# A nanobody against the ribosomal silencing factor RsfS

The nanobody studied here covers one face of a β-sheet in bacterial RsfS, together with neighbouring loops and a helical edge. This surface mixes exposed hydrophobic side chains with a few charged ones. All structures and binding effects are predicted in silico, and none is measured.

Target sequence: MDSKEKALKTAEFLHDKKAQDIKILELKELTIITDYFVICSAESTTQVKALAEYLQETMQQEGYKLYGIEGFSHAHWVLMDYGDVIVHIFLEETRRYYDLERLWLDAPRIQIEKITSDKSRAVYR

Starting nanobody: DVQLQESGGGLVQAGGSLRLSCAASGSILDFKIMGWWRQAPGKEREFVARIILPPFIRLADSVKGRFTISIDSAENTLALQMNRLKPEDTAVYYCFALLEKDYWGQGTQVTVSS

Structure prediction before any mutation:
Amino acid sequence: MDSKEKALKTAEFLHDKKAQDIKILELKELTIITDYFVICSAESTTQVKALAEYLQETMQQEGYKLYGIEGFSHAHWVLMDYGDVIVHIFLEETRRYYDLERLWLDAPRIQIEKITSDKSRAVYR
Amino acid sequence: DVQLQESGGGLVQAGGSLRLSCAASGSILDFKIMGWWRQAPGKEREFVARIILPPFIRLADSVKGRFTISIDSAENTLALQMNRLKPEDTAVYYCFALLEKDYWGQGTQVTVSS
């Protein structure tokens, strides 16, 4: 599906730029608001901004429309809205505080395949 | 059990303004994600605006610069301020909130004449 490929692409770009603890939540059957959340952590606000800028650049090169970016200047939680995929880039402590993932404990997760060697199908648990 | 009730719809001339409100049974701040969708006759329901708290706001391109979405915690309502209305804004407007599932209001009619 196009939205699943977009979610996987965002996760791969974030992984390439060393984002931590990347999770993909499949929401397509749970809500109309979006098909996927892609959630990751960074160790500093500088890294949060770097991840957001890199993702914006690489996704633009892939031809995906960015509908909005919020929280970039404060950089504790940056939201990047690609429509059917919403990306959340958190400072690590901010992610633990909000615990956004708890809202959808039953949502399937998709785990990103490692870049270096693993050809296994990505499956999140 | 969550119930959402829209108000503020009506007939207005092009260029006018309306303010829609959505009241919730229970605290509206418990919803992390809220918004407005609309449906014109013979068309699919379409996205208008959403808030993800703290607030992170997205507006549809067709309404940017004209509509504002906000939460009034004192009134316990989600609001949609609609300015410089156009005939193509004519639709039934539905309040939306996400908690454990999608919740919808019954809709309020907005008609923009001329």

Residues are numbered sequentially along each chain, without an antibody numbering scheme. Each mutant is compared with the current lead, the best design up to that point.

## CDR3 and the target's Leu30–Ile33 loop

Under K101G, the predicted affinity hardly moves. The binder's Lys101 has no stable contact, and glycine only grazes the target's Leu30, so there appears to be little to lose. The starting design remains the lead.

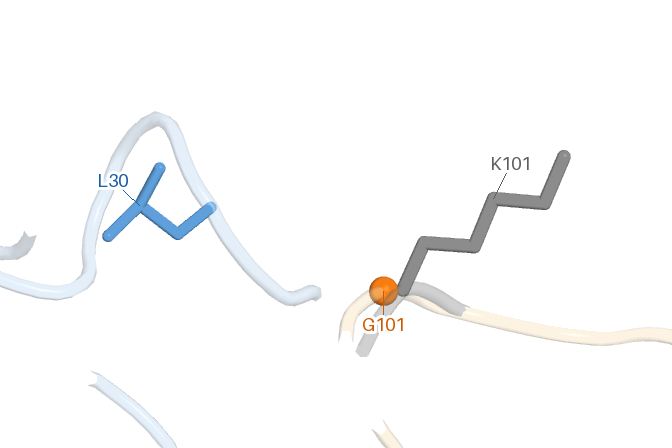
K101G near the target's Leu30, with the old side chain gray, the new one orange and target residues blue. Throughout, dashed lines are the polar contacts of just the one model drawn; some don't hold up in repeat predictions, and the text doesn't count them.

D102L is expected to weaken the complex. The binder's Asp102 hydrogen-bonds to the target's Thr31 and to the backbone of its Ile32. Leucine can make neither bond, and the pose shifts, costing contacts elsewhere. Aspartate probably anchors CDR3 to this loop, and it stays.

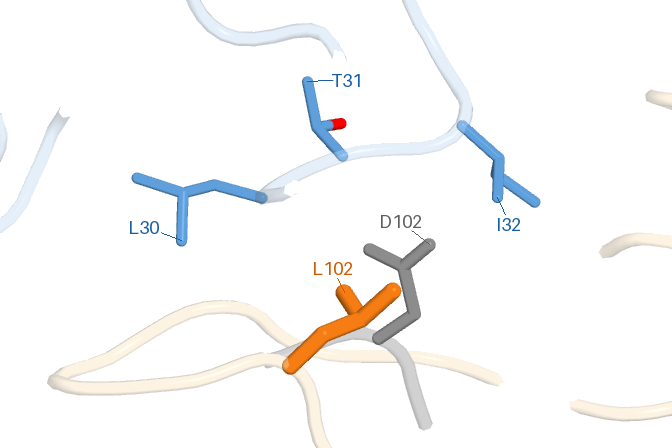
D102L beside the target's Leu30, Thr31 and Ile32.

## CDR2 on the sheet, CDR3 at its edge

R50W+I52L+F56V versus the current lead: predicted to be stronger. The binder's Trp50 gives up arginine's salt bridge to the target's Asp81 but lies against its Ile33, Leu79 and Ile86, a hydrophobic patch that plausibly suits an indole. Leu52 and Val56 pack less than their predecessors, while the binder's Arg58 gains a salt bridge to the target's Glu70. All three mutations are carried forward, with no way to divide the credit.

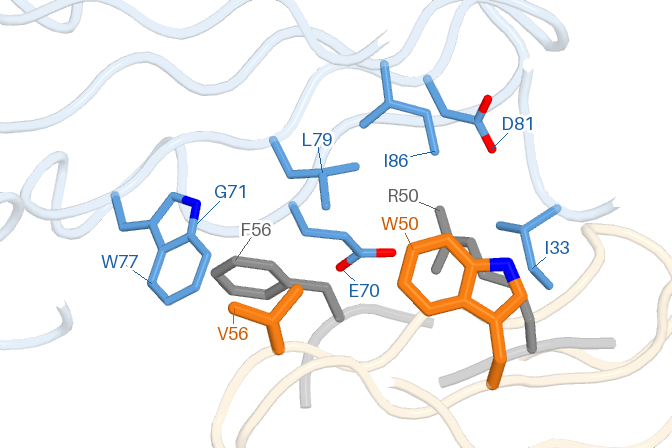
R50W and F56V among target residues including Ile33, Trp77, Leu79, Asp81 and Ile86.

L52Y+I57M+L98Y is likely to be highly detrimental to binding. The binder's Tyr52 replaces glancing contacts with packing against the target's Trp77 and Leu100 and a hydrogen bond to its Trp104. The tyrosine at 98 adds the target's Leu30, and Met57 stays peripheral. These gains do not explain the result, although the binder's Arg58 does lose its bridge to the target's Glu70.

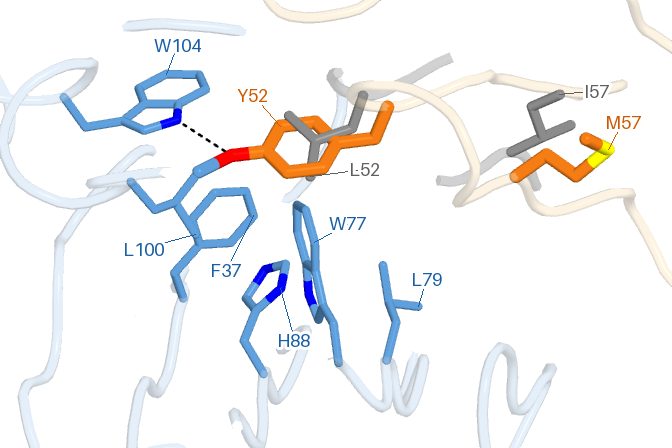
L52Y and I57M with target residues including Trp77, Leu100 and Trp104.

The L52F+L98E mutant is predicted to bind far worse than the current lead. No reliable pose emerges, so its contacts are unknown. Glutamate puts a charge where leucine rested on the target's Thr31 and Trp104, and phenylalanine adds bulk; either could be responsible.

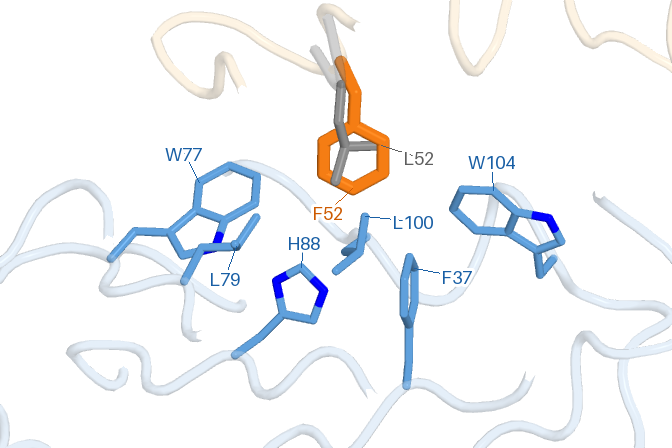
L52F with target residues including Phe37, Trp77 and Trp104.

With R58K, the binder likely ranks below the current lead. Its Arg58 bridges the target's Glu70 and Asp81 and leans on Leu79, whereas lysine holds only Asp81. The charge is the same, so the broad guanidinium group, able to reach both carboxylates, appears to be what matters.

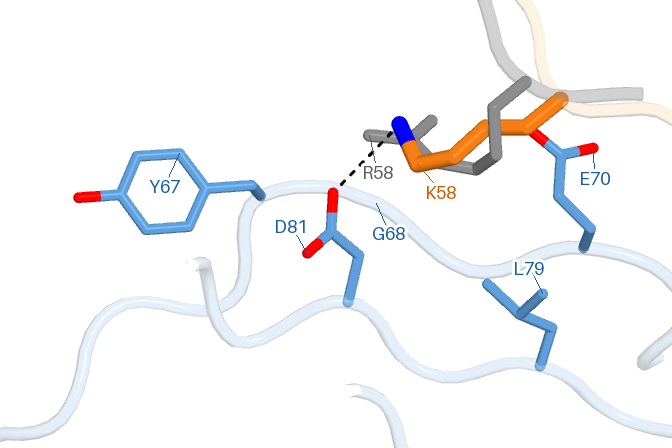
R58K near the target's Glu70, Leu79 and Asp81.

Under P54G+L98N, the predicted affinity rises. The binder's Asn98 exchanges hydrophobic contact with the target's Thr31 and Trp104 for a hydrogen bond to the backbone of its Leu30. Gly54 has no lasting contact, but removing a proline may let CDR2 resettle: the binder's Pro55 now meets the target's Trp77. The pair enters the lead together, their separate effects unknown.

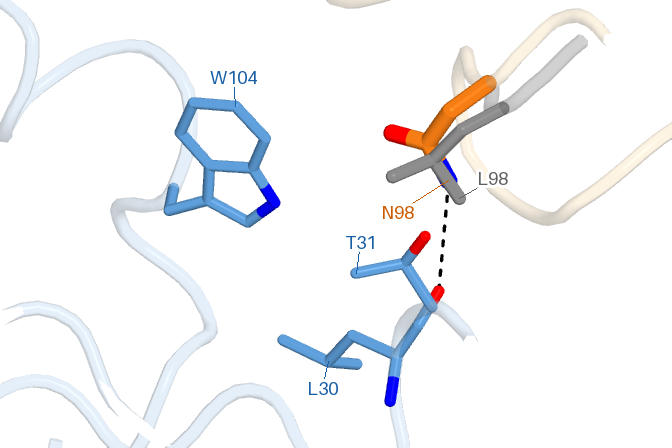
L98N beside the target's Leu30, Thr31 and Trp104.

W50R+I57T is expected to weaken the complex greatly. The binder's Arg50 recovers its salt bridge to the target's Asp81 but leaves Ile86, and the binder's Leu52 comes away from the target's Trp77 and Leu100. Position 57 had little contact to lose. This suggests that hydrophobic cover at 50 is worth more than the salt bridge, though Thr57 may share the blame.

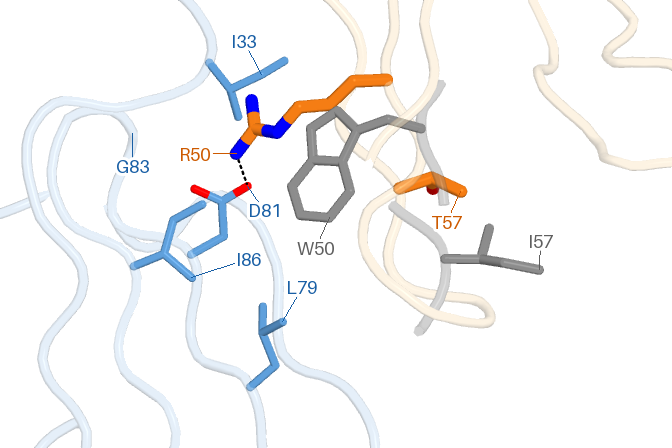
W50R and I57T with target residues including Ile33, Asp81 and Ile86.

R58K+N98Y versus the current lead: predicted to be weaker. The binder's Lys58 again holds only the target's Asp81, dropping Glu70, Leu79 and a hydrogen bond to the Tyr67 backbone. The new tyrosine trades asparagine's hydrogen bond for packing on the target's Leu30, Thr31 and Trp104. Since R58K was unfavourable alone, tyrosine's own effect is unclear.

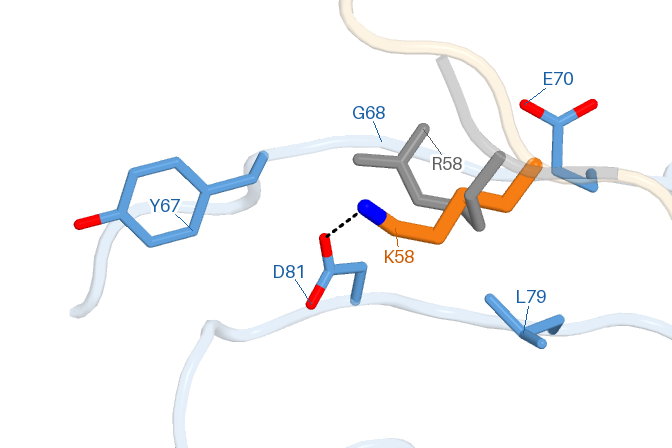
R58K with target residues including Tyr67, Glu70 and Asp81.

I57V is likely to be neutral for binding. Either side chain only brushes the target's Glu70, so one carbon fewer plausibly matters little. New salt bridges from the binder's Lys32 and Lys64 bring no evident benefit, and the lead keeps Ile57.

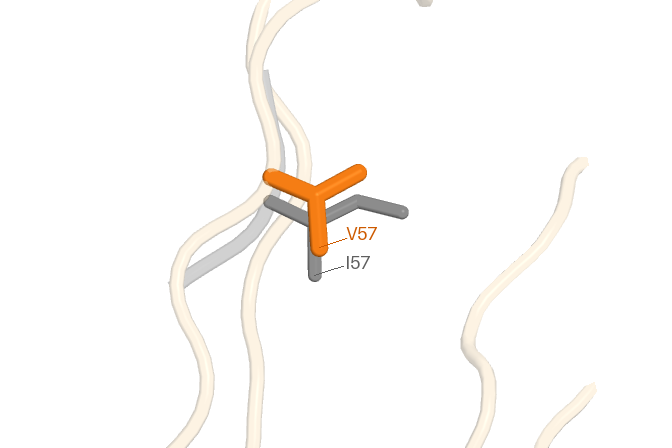
I57V, with no target residue close enough to be drawn.

The V56S+R58E+D102N mutant is predicted to bind far worse, and yields no dependable pose. Serine offers less hydrophobic surface to the target's Trp77 and Leu79, glutamate would face the like charges of its Glu70 and Asp81, and asparagine neutralises the CDR3 anchor. Repulsion is a natural suspect, but three sites change at once.

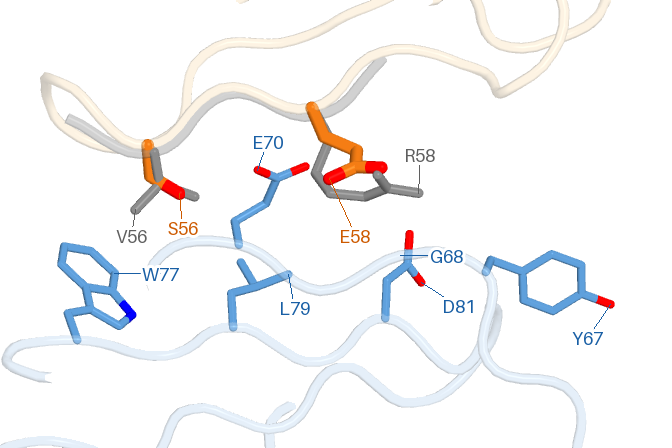
R58E and V56S, laid onto the earlier design's pose, near the target's Glu70, Trp77, Leu79 and Asp81.

## The CDR2 tip and the surrounding contacts

With P55I, the binder likely ranks above the current lead. Proline touches the target's Trp77 and Tyr98, while isoleucine keeps only Tyr98. The binder's Val56 gains the target's Glu70, but its Asn98 loses the backbone hydrogen bond. The contacts give no clear explanation; perhaps the loop sits more comfortably without proline. Ile55 is carried forward.

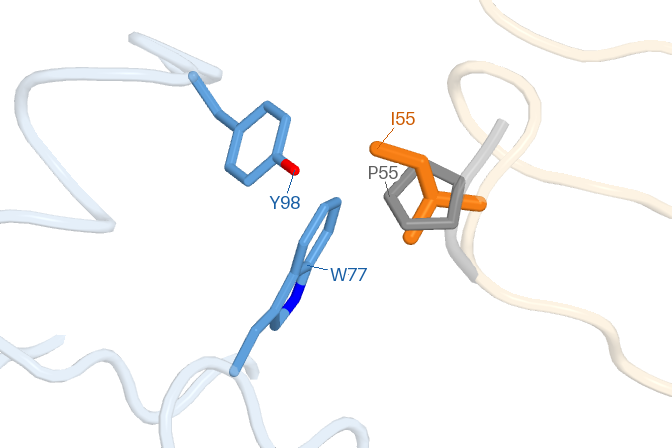
P55I beside the target's Trp77 and Tyr98.

Under L52K+R58W, the predicted affinity falls sharply, and no convincing pose is found. Lysine brings a charge to where leucine met the target's Trp77, and tryptophan cannot form salt bridges with its Glu70 and Asp81. Either mismatch might be enough.

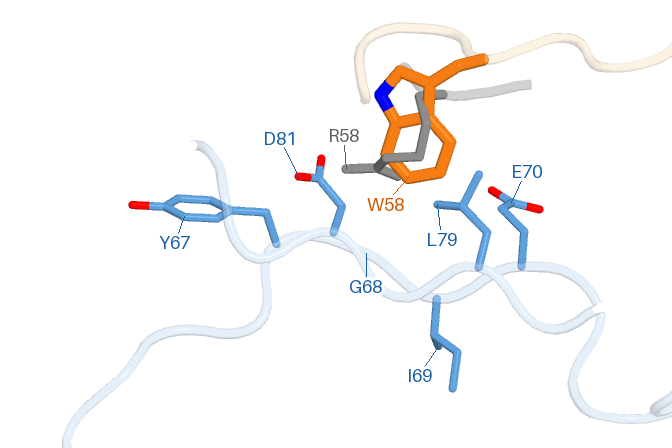
R58W with target residues including Tyr67, Glu70 and Asp81.

N98I is expected to weaken the complex. Asparagine by now only skims the target, whereas isoleucine presses on its Thr31, Ile33 and Trp104. Across the interface, however, the binder's Arg58 changes partners, losing the target's Glu70 and Tyr67 backbone. Extra packing at one edge may draw the binder away from better interactions at the other. Asn98 stays.

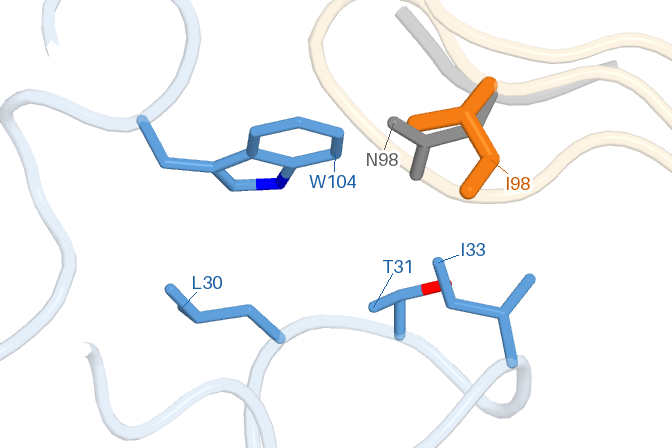
N98I near the target's Leu30, Thr31, Ile33 and Trp104.

I33S versus the current lead: predicted to be weaker. The binder's Ile33, in CDR1, nestles against the target's Ile33 and Trp104. Serine scarcely reaches the former, and the binder's Trp37 also loses contact with it. A small polar side chain probably leaves this hydrophobic cluster underfilled, so isoleucine stays.

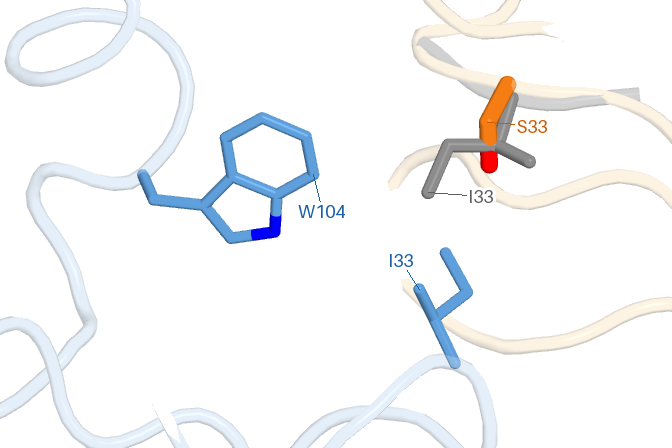
I33S beside the target's Ile33 and Trp104.

V56H is likely to be beneficial for binding. Histidine keeps valine's contacts with the target's Glu70, Trp77 and Leu79 and adds a hydrogen bond to the Trp77 backbone, while the binder's Ile55 now reaches that tryptophan too. A ring that both packs and hydrogen-bonds seems well matched to this partly polar site. This mutant becomes the lead.

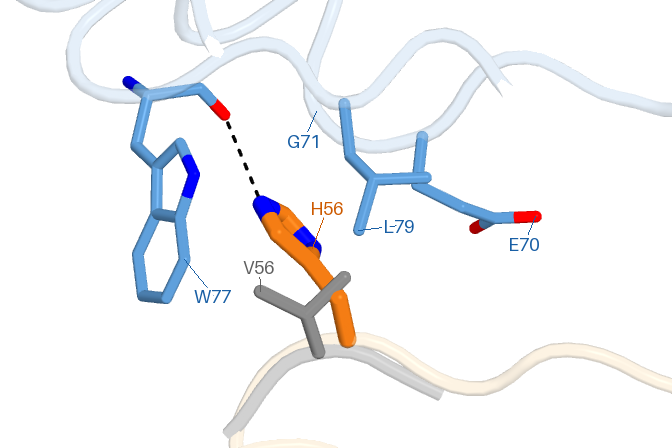
V56H with the target's Glu70, Gly71, Trp77 and Leu79.

The L52F+I55T+I57Y mutant is predicted to bind worse than the current lead. The binder's Phe52 extends leucine's contacts to the target's Phe37, His88 and Leu100, and Tyr57 remains marginal. However, Thr55 has only a slight hold on the target's Trp77 and Tyr98, and the binder's Leu53 also leaves that tyrosine. The loosened tip may outweigh the added packing.

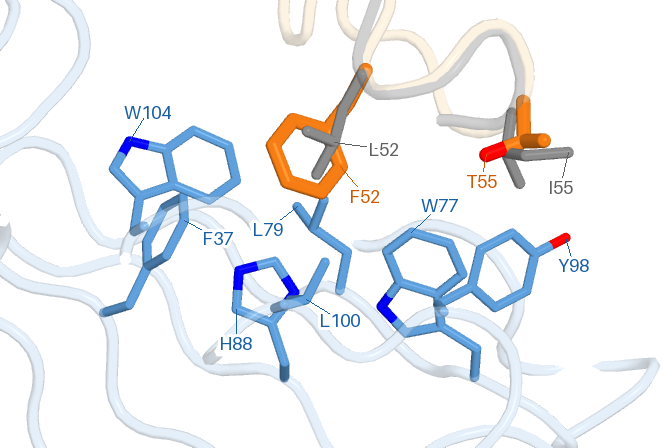
L52F and I55T with target residues including Phe37, Trp77, Tyr98 and Trp104.

With L53F+I55F, the binder likely ranks far below the current lead. Both rings find new partners, but neither keeps the target's Tyr98. The binder's Trp50 loses the target's Leu79 and Ile86, and the binder's Ile33 loses the target's Trp104. Bulk at the tip seems to unseat the core contacts.

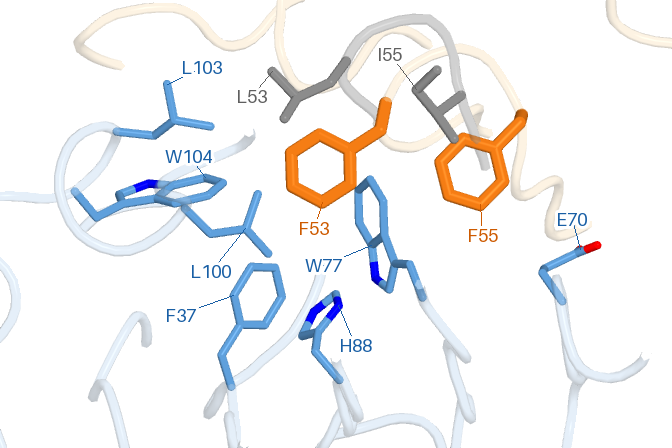
L53F and I55F with target residues including Phe37, Glu70, Trp77 and Leu103.

Under N98W+D102L, the predicted affinity drops steeply. Tryptophan rests on the target's Thr31 and Trp104, but leucine again forfeits the hydrogen bonds to its Thr31 and Ile32, and the binder's Trp37, Trp50 and Leu52 each lose a partner. D102L was unfavourable alone, and tryptophan evidently does not rescue it.

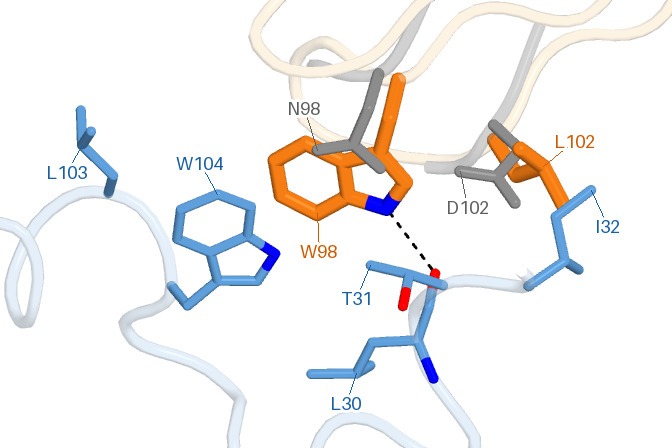
N98W and D102L near target residues including Thr31, Ile32 and Trp104.

## The whole interface

The best design is the lead established by V56H. It differs from the start by R50W+I52L+P54G+P55I+F56H+L98N and is predicted to bind far better, with a confidently modelled interface.

Final nanobody: DVQLQESGGGLVQAGGSLRLSCAASGSILDFKIMGWWRQAPGKEREFVAWILLGIHIRLADSVKGRFTISIDSAENTLALQMNRLKPEDTAVYYCFANLEKDYWGQGTQVTVSS

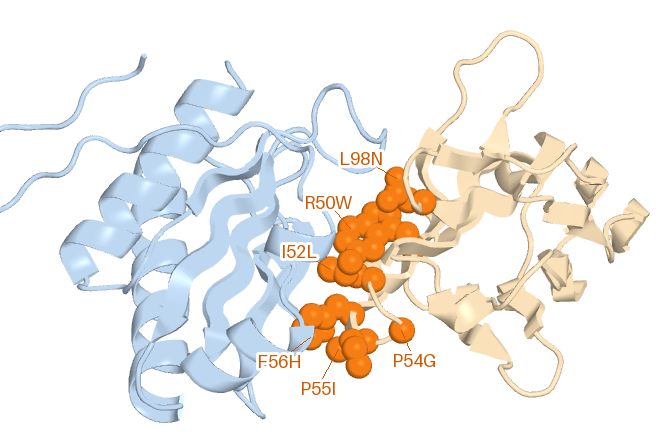
The final complex, with the target pale blue, the binder pale orange and side chains that differ from the start as orange spheres.

The predictions favor a hydrophobic core held between polar anchors. The binder's Ile33, Trp37 and Phe96 enclose the target's protruding Ile33, and its Trp50 covers the target's Leu79 and Ile86. On one side, the binder's Asp102 hydrogen-bonds to the target's Thr31 and Ile32 backbone. On the other, binder position 58 needs arginine to span the target's Glu70 and Asp81, and even lysine falls short.

Around the target's Trp77, the predictions favor medium-sized aliphatic side chains at binder positions 52, 53 and 55, with histidine at 56 to reach the backbone. Asparagine is preferred to isoleucine at 98, while 57 and 101 tolerate the mutations tried singly there.

Avoid stripping either anchor or putting a small polar residue at binder position 33. Be wary, too, of charged or aromatic residues at 52 and 98 and of aromatic ones at 53 and 55, although these were tested only in combinations. On this surface, more local packing often comes with lost contacts elsewhere and weaker predicted binding.